# Design review: a minibinder for the DMP19 C-terminal domain-containing protein

The starting design was a 77-residue minibinder with three strands and two helices, modelled against the DNA mimic protein DMP19 C-terminal domain-containing protein from Actinoplanes sp. OR16. Every structure and binding outcome here came from computation, and nothing was measured.

Target sequence: MLTSLQDPRCDDAWQASGYPDGMKPAFTPSEADLVWNRAAAQRGDGAGDRHLSALLLAHGAVMNGGPGHAASSLGSAELDAAVAGFRYFGLKELASVVQQFPEAGSSDEEEDRLNEAYLVLAPEDSLLFDAFAAKFFGSPSDFEPIKEQR

Starting binder: MSRERSDYGYIQIRLDIPDPDEALEPAEDALEEIGAEDSVIGIMVEEEPDSTILVVLVPREERRELGRRLDEALRRR

Here is the predicted structure of the unmutated complex.
Amino acid sequence: MLTSLQDPRCDDAWQASGYPDGMKPAFTPSEADLVWNRAAAQRGDGAGDRHLSALLLAHGAVMNGGPGHAASSLGSAELDAAVAGFRYFGLKELASVVQQFPEAGSSDEEEDRLNEAYLVLAPEDSLLFDAFAAKFFGSPSDFEPIKEQR
Amino acid sequence: MSRERSDYGYIQIRLDIPDPDEALEPAEDALEEIGAEDSVIGIMVEEEPDSTILVVLVPREERRELGRRLDEALRRR
């Protein structure tokens, strides 16, 4: 059973609604969490926001179906934007791996190699979030301001 | 200092459905098809200029498998 927001025009409070039965209070997102979550929904007008959104779209595609899936589901412009996003956040090794994703369609061996390379560098979100947070706090003007809501 | 982020996984899928009001039914149908209803903690559809972004919140340990199956199910539609 879905416990909250089915209306696409509802606000983003669904991330704060929390566990079934309310046993766990909604987590309190930091400013960096708010920017990250905004970018996951492809919103935010700053150059840093656009880099993060491009990175996250590629990351999601890799996590959904691997490098070949990411290359086939994103256009070349979107993949190039993701590579630039990884570089913007100082994640050069990941950028190099993502740049090779079109090669994943050439054989199962390339798919497995690229998938392993990606997962070693980014097994979960935390490394990506840490790189993002460092850039966000170091260059906050690259990101659309967060309006603090009571 | 670990935030609730470590407890949840975010599945993000771009849909070629520009009207978010029309995106919910395919998303719900696909979630039902893969049997994921009991795992969904939250669902949101965000509008982009030429598409929509489906965002589904699930337990972290289920994110990869559910993301794979949901993406595949939506692509068949």

The binder's strands lay against the target's Trp14, Ala40 to Arg43 and Glu78. Its second helix met the target's Asn64, His69, Leu119 and Glu124, and its N-terminal loop touched Phe27 and Phe129. Each step mutated the reference, meaning the best design up to that point.

## 1. Tyr10→Glu

The binder's Tyr10, on the first strand, rested against the target's Trp14. Predicted binding strength for the Glu variant was lower than for the reference, so the starting design stayed. The variant could not be placed reliably, perhaps because a small charged group was a poor substitute for an aromatic ring.

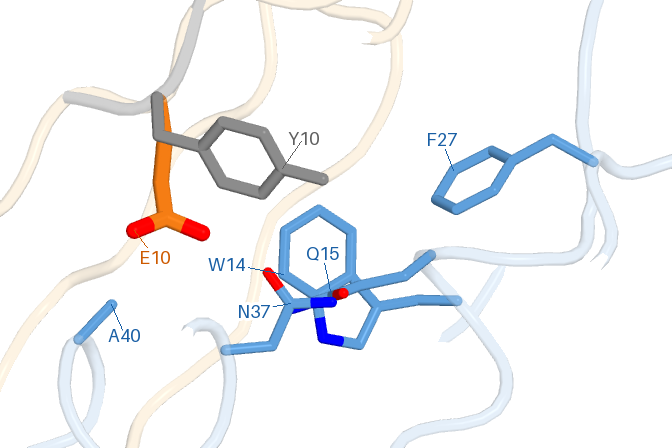
Tyr10→Glu laid onto the earlier pose near target Trp14, Phe27 and Asn37, with the old side chain gray, the new one orange and target residues blue. Throughout, dashed lines are the polar contacts of just the one model drawn; the text follows the consensus of the predictions, so the two can differ.

## 2. Gly9→Glu

Gly9, also on the binder's first strand, had no consistent contact with the target. With Glu there, the modelled interaction strengthened greatly, and the variant became the reference.

Glu9 lay against the target's Asp125 despite their like charges. The binder shifted, bringing its Arg14 against target Glu78, its Ile53 against Leu57 and its Arg63 into a hydrogen bond with the Gly60 backbone. The gain more likely came from this repositioning than from the acidic pairing.

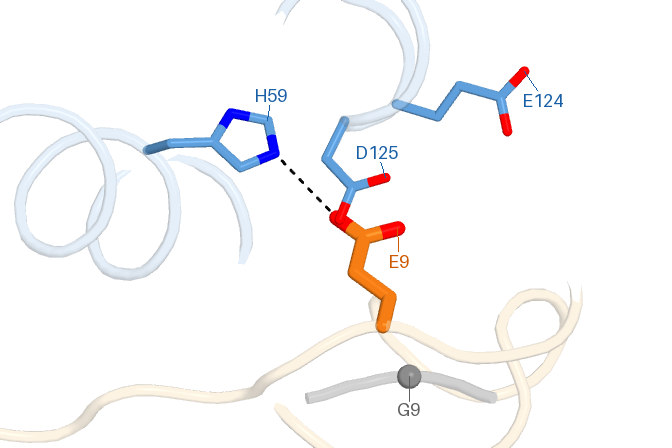
Gly9→Glu with target His59, Glu124 and Asp125.

## 3. Arg63→Ser

Arg63, on the binder's second helix, lay along the target's Met63 and hydrogen-bonded to Asn64 and the Gly60 backbone. The Ser variant was predicted to be a far weaker binder than the reference and was dropped. No dependable pose emerged. Serine presumably lacked the reach and the hydrogen-bond donors that arginine offered this target helix.

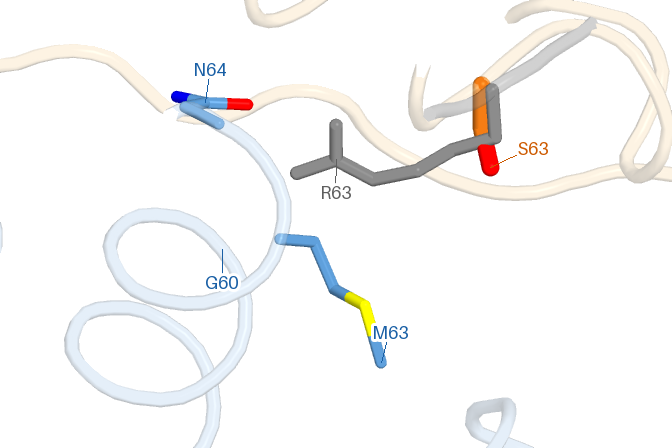
Arg63→Ser laid onto the earlier pose, with target Gly60, Met63 and Asn64.

## 4. Ile43→Pro

Ile43, on the binder's second strand, only grazed the target's Leu5. Calculations indicated that Pro strongly disfavored complex formation, and it was not kept. Pro43 made no lasting contact, and binder Arg14 no longer lay against target Glu78. Proline lacks a backbone NH and fits poorly in strands, so it may have distorted the sheet.

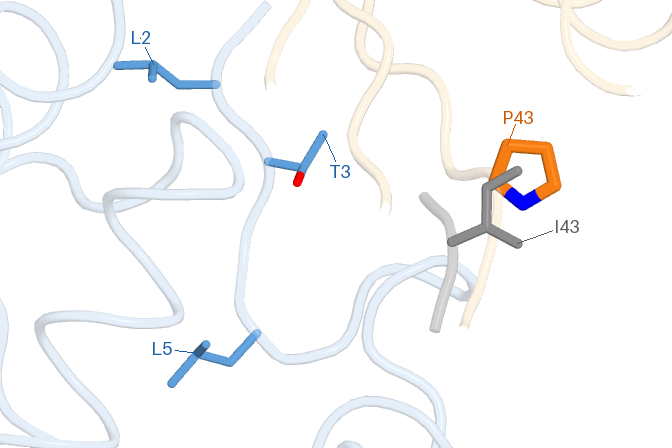
Ile43→Pro with target Leu2, Thr3 and Leu5.

## 5. Arg5→Glu

Arg5, in the binder's N-terminal loop, formed salt bridges with the target's Asp33 and Asp125 and leaned on Phe129. The Glu variant was expected to bind much less strongly and was discarded. Its placement was uncertain. Reversing the charge beside these aspartates probably added repulsion to the loss of arginine's own contacts.

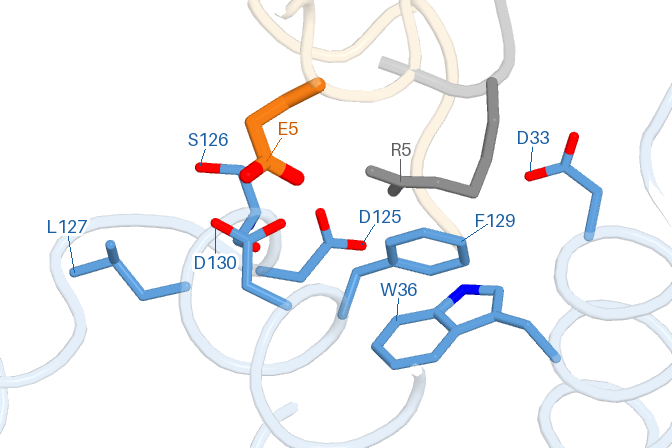
Arg5→Glu laid onto the earlier pose, with target residues including Asp33, Asp125 and Phe129.

## 6. Glu28→Leu

Glu28, on the binder's first helix, had no regular partner on the target. Computed binding strength for the Leu variant was higher, making it the new reference. Leu28 had no regular partner either. The pose moved, and binder Arg14 and Ile53 lost their packing against target Glu78 and Leu57, respectively. These contacts did not explain the gain.

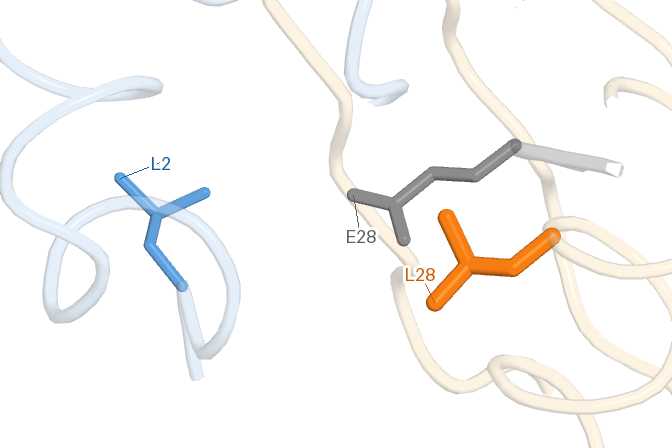
Glu28→Leu with target Leu2.

## 7. Met44→Leu

Met44, on the binder's second strand, touched the target's Trp14 and Ala41. With Leu in its place, predicted binding persisted about unchanged, and the reference stood. In a shifted pose, Leu44 met target Ala13 and Trp14, while binder Arg75 left His69. One hydrophobic side chain apparently served about as well as the other.

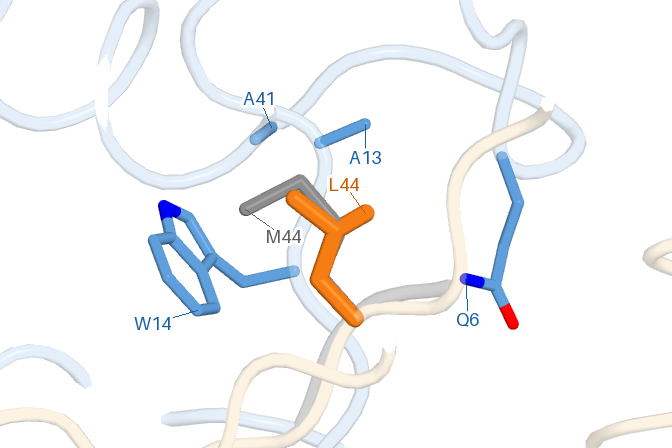
Met44→Leu, the old binder laid onto the new pose, with target Gln6, Ala13, Trp14 and Ala41.

## 8. Arg63→Gln + Asp71→Ser

On the binder's second helix, Arg63 engaged the target's Gly60, Met63 and Asn64, while Asp71 hydrogen-bonded to Asn64 and His69. The double variant was modelled as a much weaker binder and was set aside. It had no trustworthy pose. Both mutations shortened and neutralized partners of target Asn64, probably disrupting that polar network, though their separate effects were unresolved.

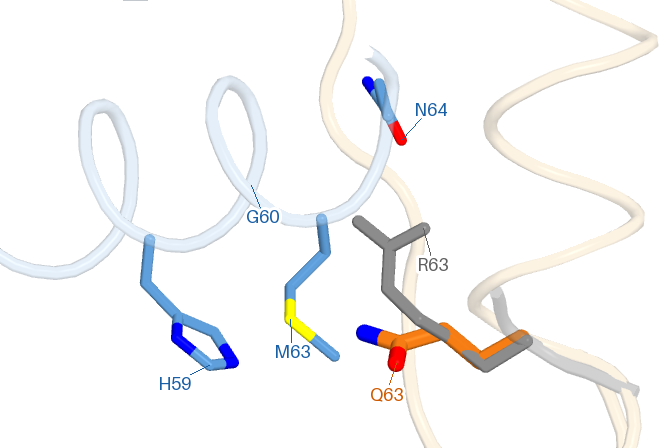
Arg63→Gln laid onto the earlier pose, with target His59, Gly60, Met63 and Asn64.

## 9. Arg5→Ile

In the current reference, binder Arg5 lay against the target's Phe27 and Phe129. Calculations indicated that Ile heavily disfavored the complex, so Arg stayed. The binder moved, and Ile5 touched only Phe27. Hydrophobicity alone seemed insufficient, as the short, branched side chain had neither arginine's reach nor its charged tip.

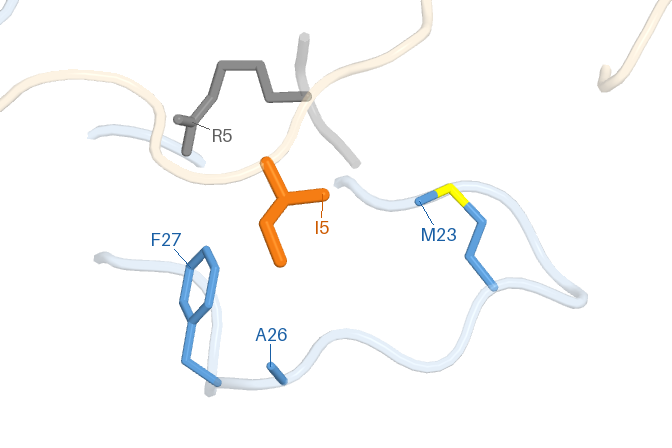
Arg5→Ile, the old binder laid onto the new pose, with target Met23, Ala26 and Phe27.

## 10. Ile11→Leu

Ile11, on the binder's first strand, just brushed the target's Asn64. The Leu variant was predicted to bind far less strongly and was rejected. Leu11 brushed the same residue, but the pose shifted: binder Gln12 reached target Ala40, and binder Arg63 lost its hydrogen bond to the Gly60 backbone. Isoleucine's β-branching suits strands and may have helped hold the binder's shape.

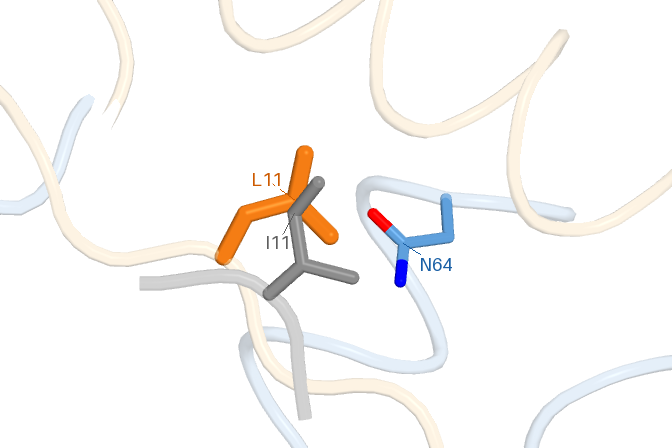
Ile11→Leu with target Asn64.

## 11. Glu46→Ile

Glu46, on the binder's second strand, formed a salt bridge with Arg43 in a target loop. Modelled binding strength for the Ile variant fell below that of the reference, which was retained. Ile46 settled on target Ala41, and the shifted binder added packing from Ile53 to target Leu57 and from Asp71 to His69. This apparently did not make up for the lost charge pair.

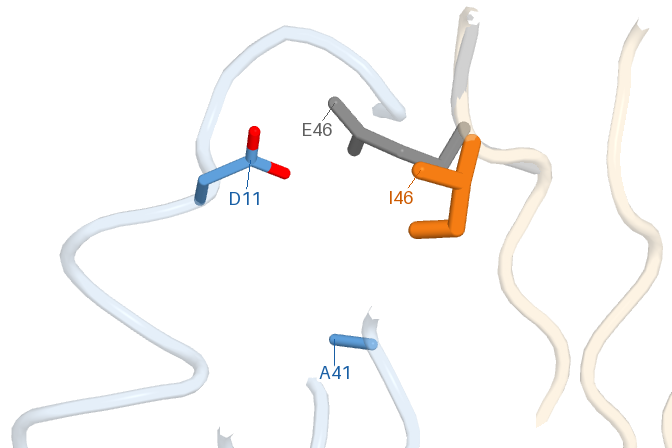
Glu46→Ile, the old binder laid onto the new pose, with target Asp11 and Ala41.

## 12. Arg5→Lys

Binder Arg5 still sat against the target's Phe27 and Phe129. With Lys substituted, the predicted interaction weakened sharply, and the mutation was not adopted. No reliable pose was found. Since Glu, Ile and Lys all fared poorly, the position probably depended on more than positive charge, perhaps on the flat guanidinium group, which can stack on aromatic rings and bridge carboxylates.

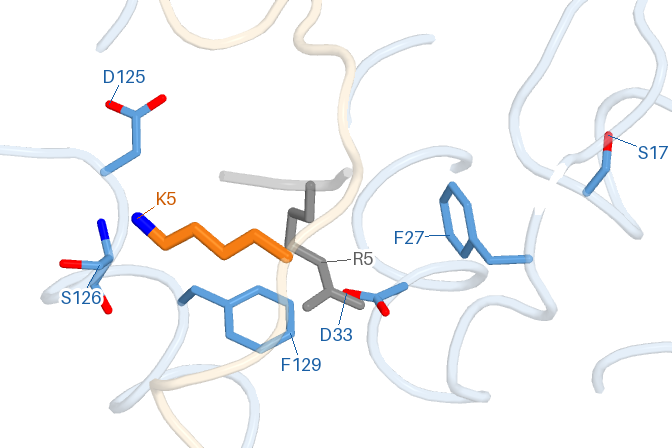
Arg5→Lys with target residues including Phe27, Asp33, Asp125 and Phe129.

## 13. Glu48→His

Glu48, on the binder's second strand, made only glancing contact with the target's Gln42. The His variant was computed to be the stronger binder and became the reference.

His48 hydrogen-bonded to the target's Ala41 backbone and lay against Gln42 and Arg43. As the pose adjusted, binder Gln12 met target Ala40, binder Arg14 bonded to the Ser73 backbone, and the backbone of binder Glu47 bonded to Arg43. A ring able to both pack and donate a hydrogen bond seemed to suit this junction of helix and loop.

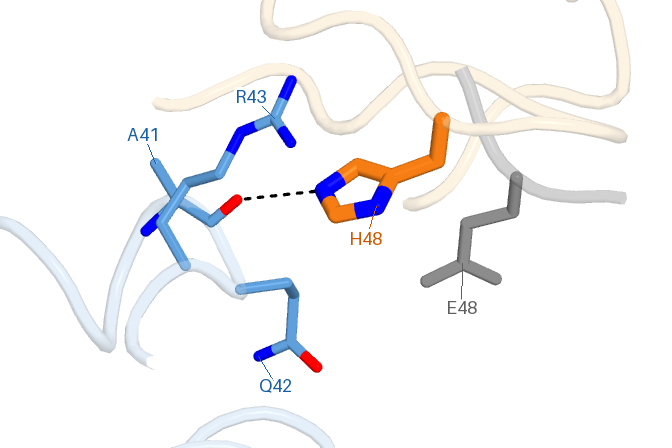
Glu48→His with target Ala41, Gln42 and Arg43.

## 14. Glu46→Ala

Binder Glu46 now lay against the target's Ala41 and Arg43, keeping its salt bridge to the latter. Calculations indicated that Ala strongly disfavored association, and Glu was retained.

Ala46 touched only Ala41. In the shifted pose, binder His48 gained a hydrogen bond to target Glu78, but the binder lost its links from Glu9 to His59, Gln12 to Ala40 and Glu47 to Arg43. As with Ile, removing the salt bridge was the likely cause.

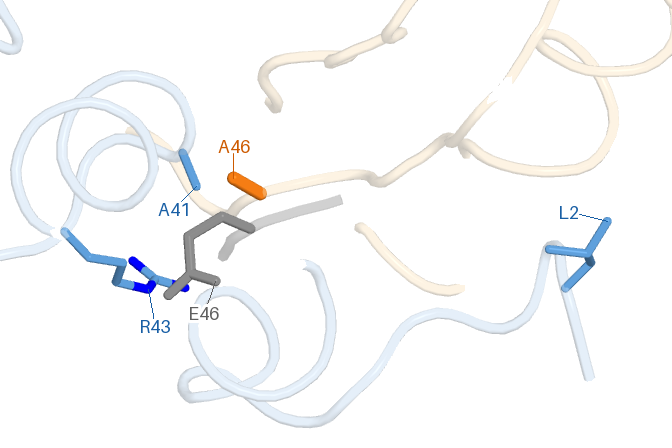
Glu46→Ala with target Leu2, Ala41 and Arg43.

## 15. Gly42→Met + Leu57→Tyr

Gly42, on the binder's second strand, skimmed the target's Arg9, while Leu57, on its third strand, had no persistent contact. The double variant was expected to bind more strongly and took over as the reference.

Tyr57 packed against and hydrogen-bonded to target Asn37, which Met42 only grazed. The pose shifted, and binder Tyr10 gave up its hydrogen bond to Asn37 to lie against target Leu56 and His59, bonding to the Leu56 backbone. Binder Glu9 lost its bond to His59 but also moved away from the like-charged Glu124. The rearranged tyrosines plausibly helped, although neither mutation was tested alone.

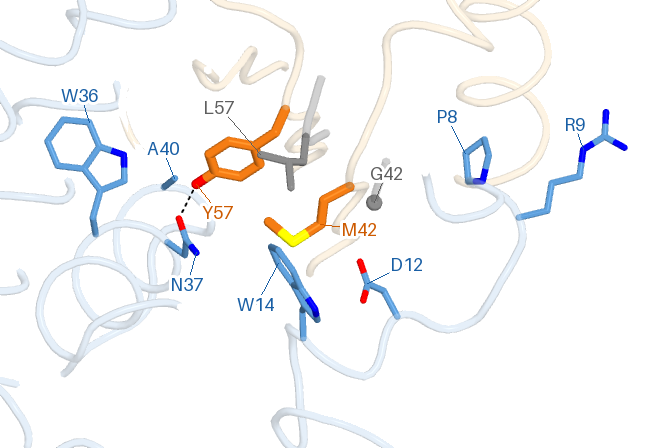
Gly42→Met + Leu57→Tyr with target residues including Arg9, Trp36, Asn37 and Ala40.

## 16. Arg14→His + Arg64→Ala

Arg14, on the binder's first strand, touched the target's Leu57, bonded to the Ser73 backbone and formed a salt bridge with Glu78. Arg64, on its second helix, lay against target Met63 and Leu119. Predicted binding strength for the double variant was lower, and the reference held.

His14 kept only the Leu57 contact, and Ala64 kept none. The pose shifted, costing binder Arg63 its hydrogen bond to target Gly60 and binder Asp71 its bonds to Asn64 and His69. Either shortened side chain, or both, could have been responsible.

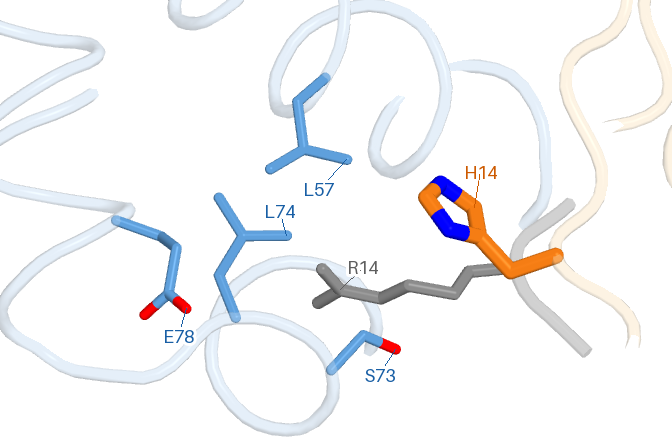
Arg14→His with target Leu57, Ser73, Leu74 and Glu78.

## The final design and what the target favored

The best design came from step 15 and carried Gly9→Glu + Glu28→Leu + Gly42→Met + Glu48→His + Leu57→Tyr. It was predicted to bind far better than the start, with a confidently modelled interface.

Final binder: MSRERSDYEYIQIRLDIPDPDEALEPALDALEEIGAEDSVIMIMVEEHPDSTILVVYVPREERRELGRRLDEALRRR

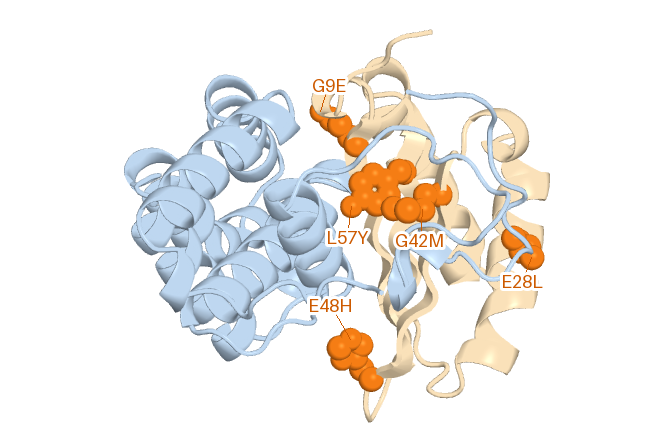
The final complex, with the target pale blue, the binder pale orange and side chains that differ from the start as orange spheres.

The predictions favored arginine at binder position 5, finally beside target Asp33 and Phe129, and at 63, against the target's Gly60 to Asn64. They also favored an acid at 46 facing target Arg43, and histidine at 48 beside Ala41 and Gln42. Glu9 was preferred to glycine despite sitting next to target Asp125.

Binder Tyr10 ended among the target's Trp36, Ala40, Leu56 and His59, and binder Tyr57 against Asn37, suggesting that both sites suited a ring with a hydroxyl. The binder's Arg14, Arg64 and Asp71 also looked worth keeping, though they, like Tyr57 and Met42, were changed only in pairs. Position 44 accepted Met or Leu, and Leu28 was favored for unclear reasons.

The predictions argued against replacing Arg5, even with lysine, shortening the second helix's polar contacts, or removing the charge at 46 or the ring at 10. They also disfavored Pro43 and Leu11, so strand residues with little target contact should not be assumed free to change.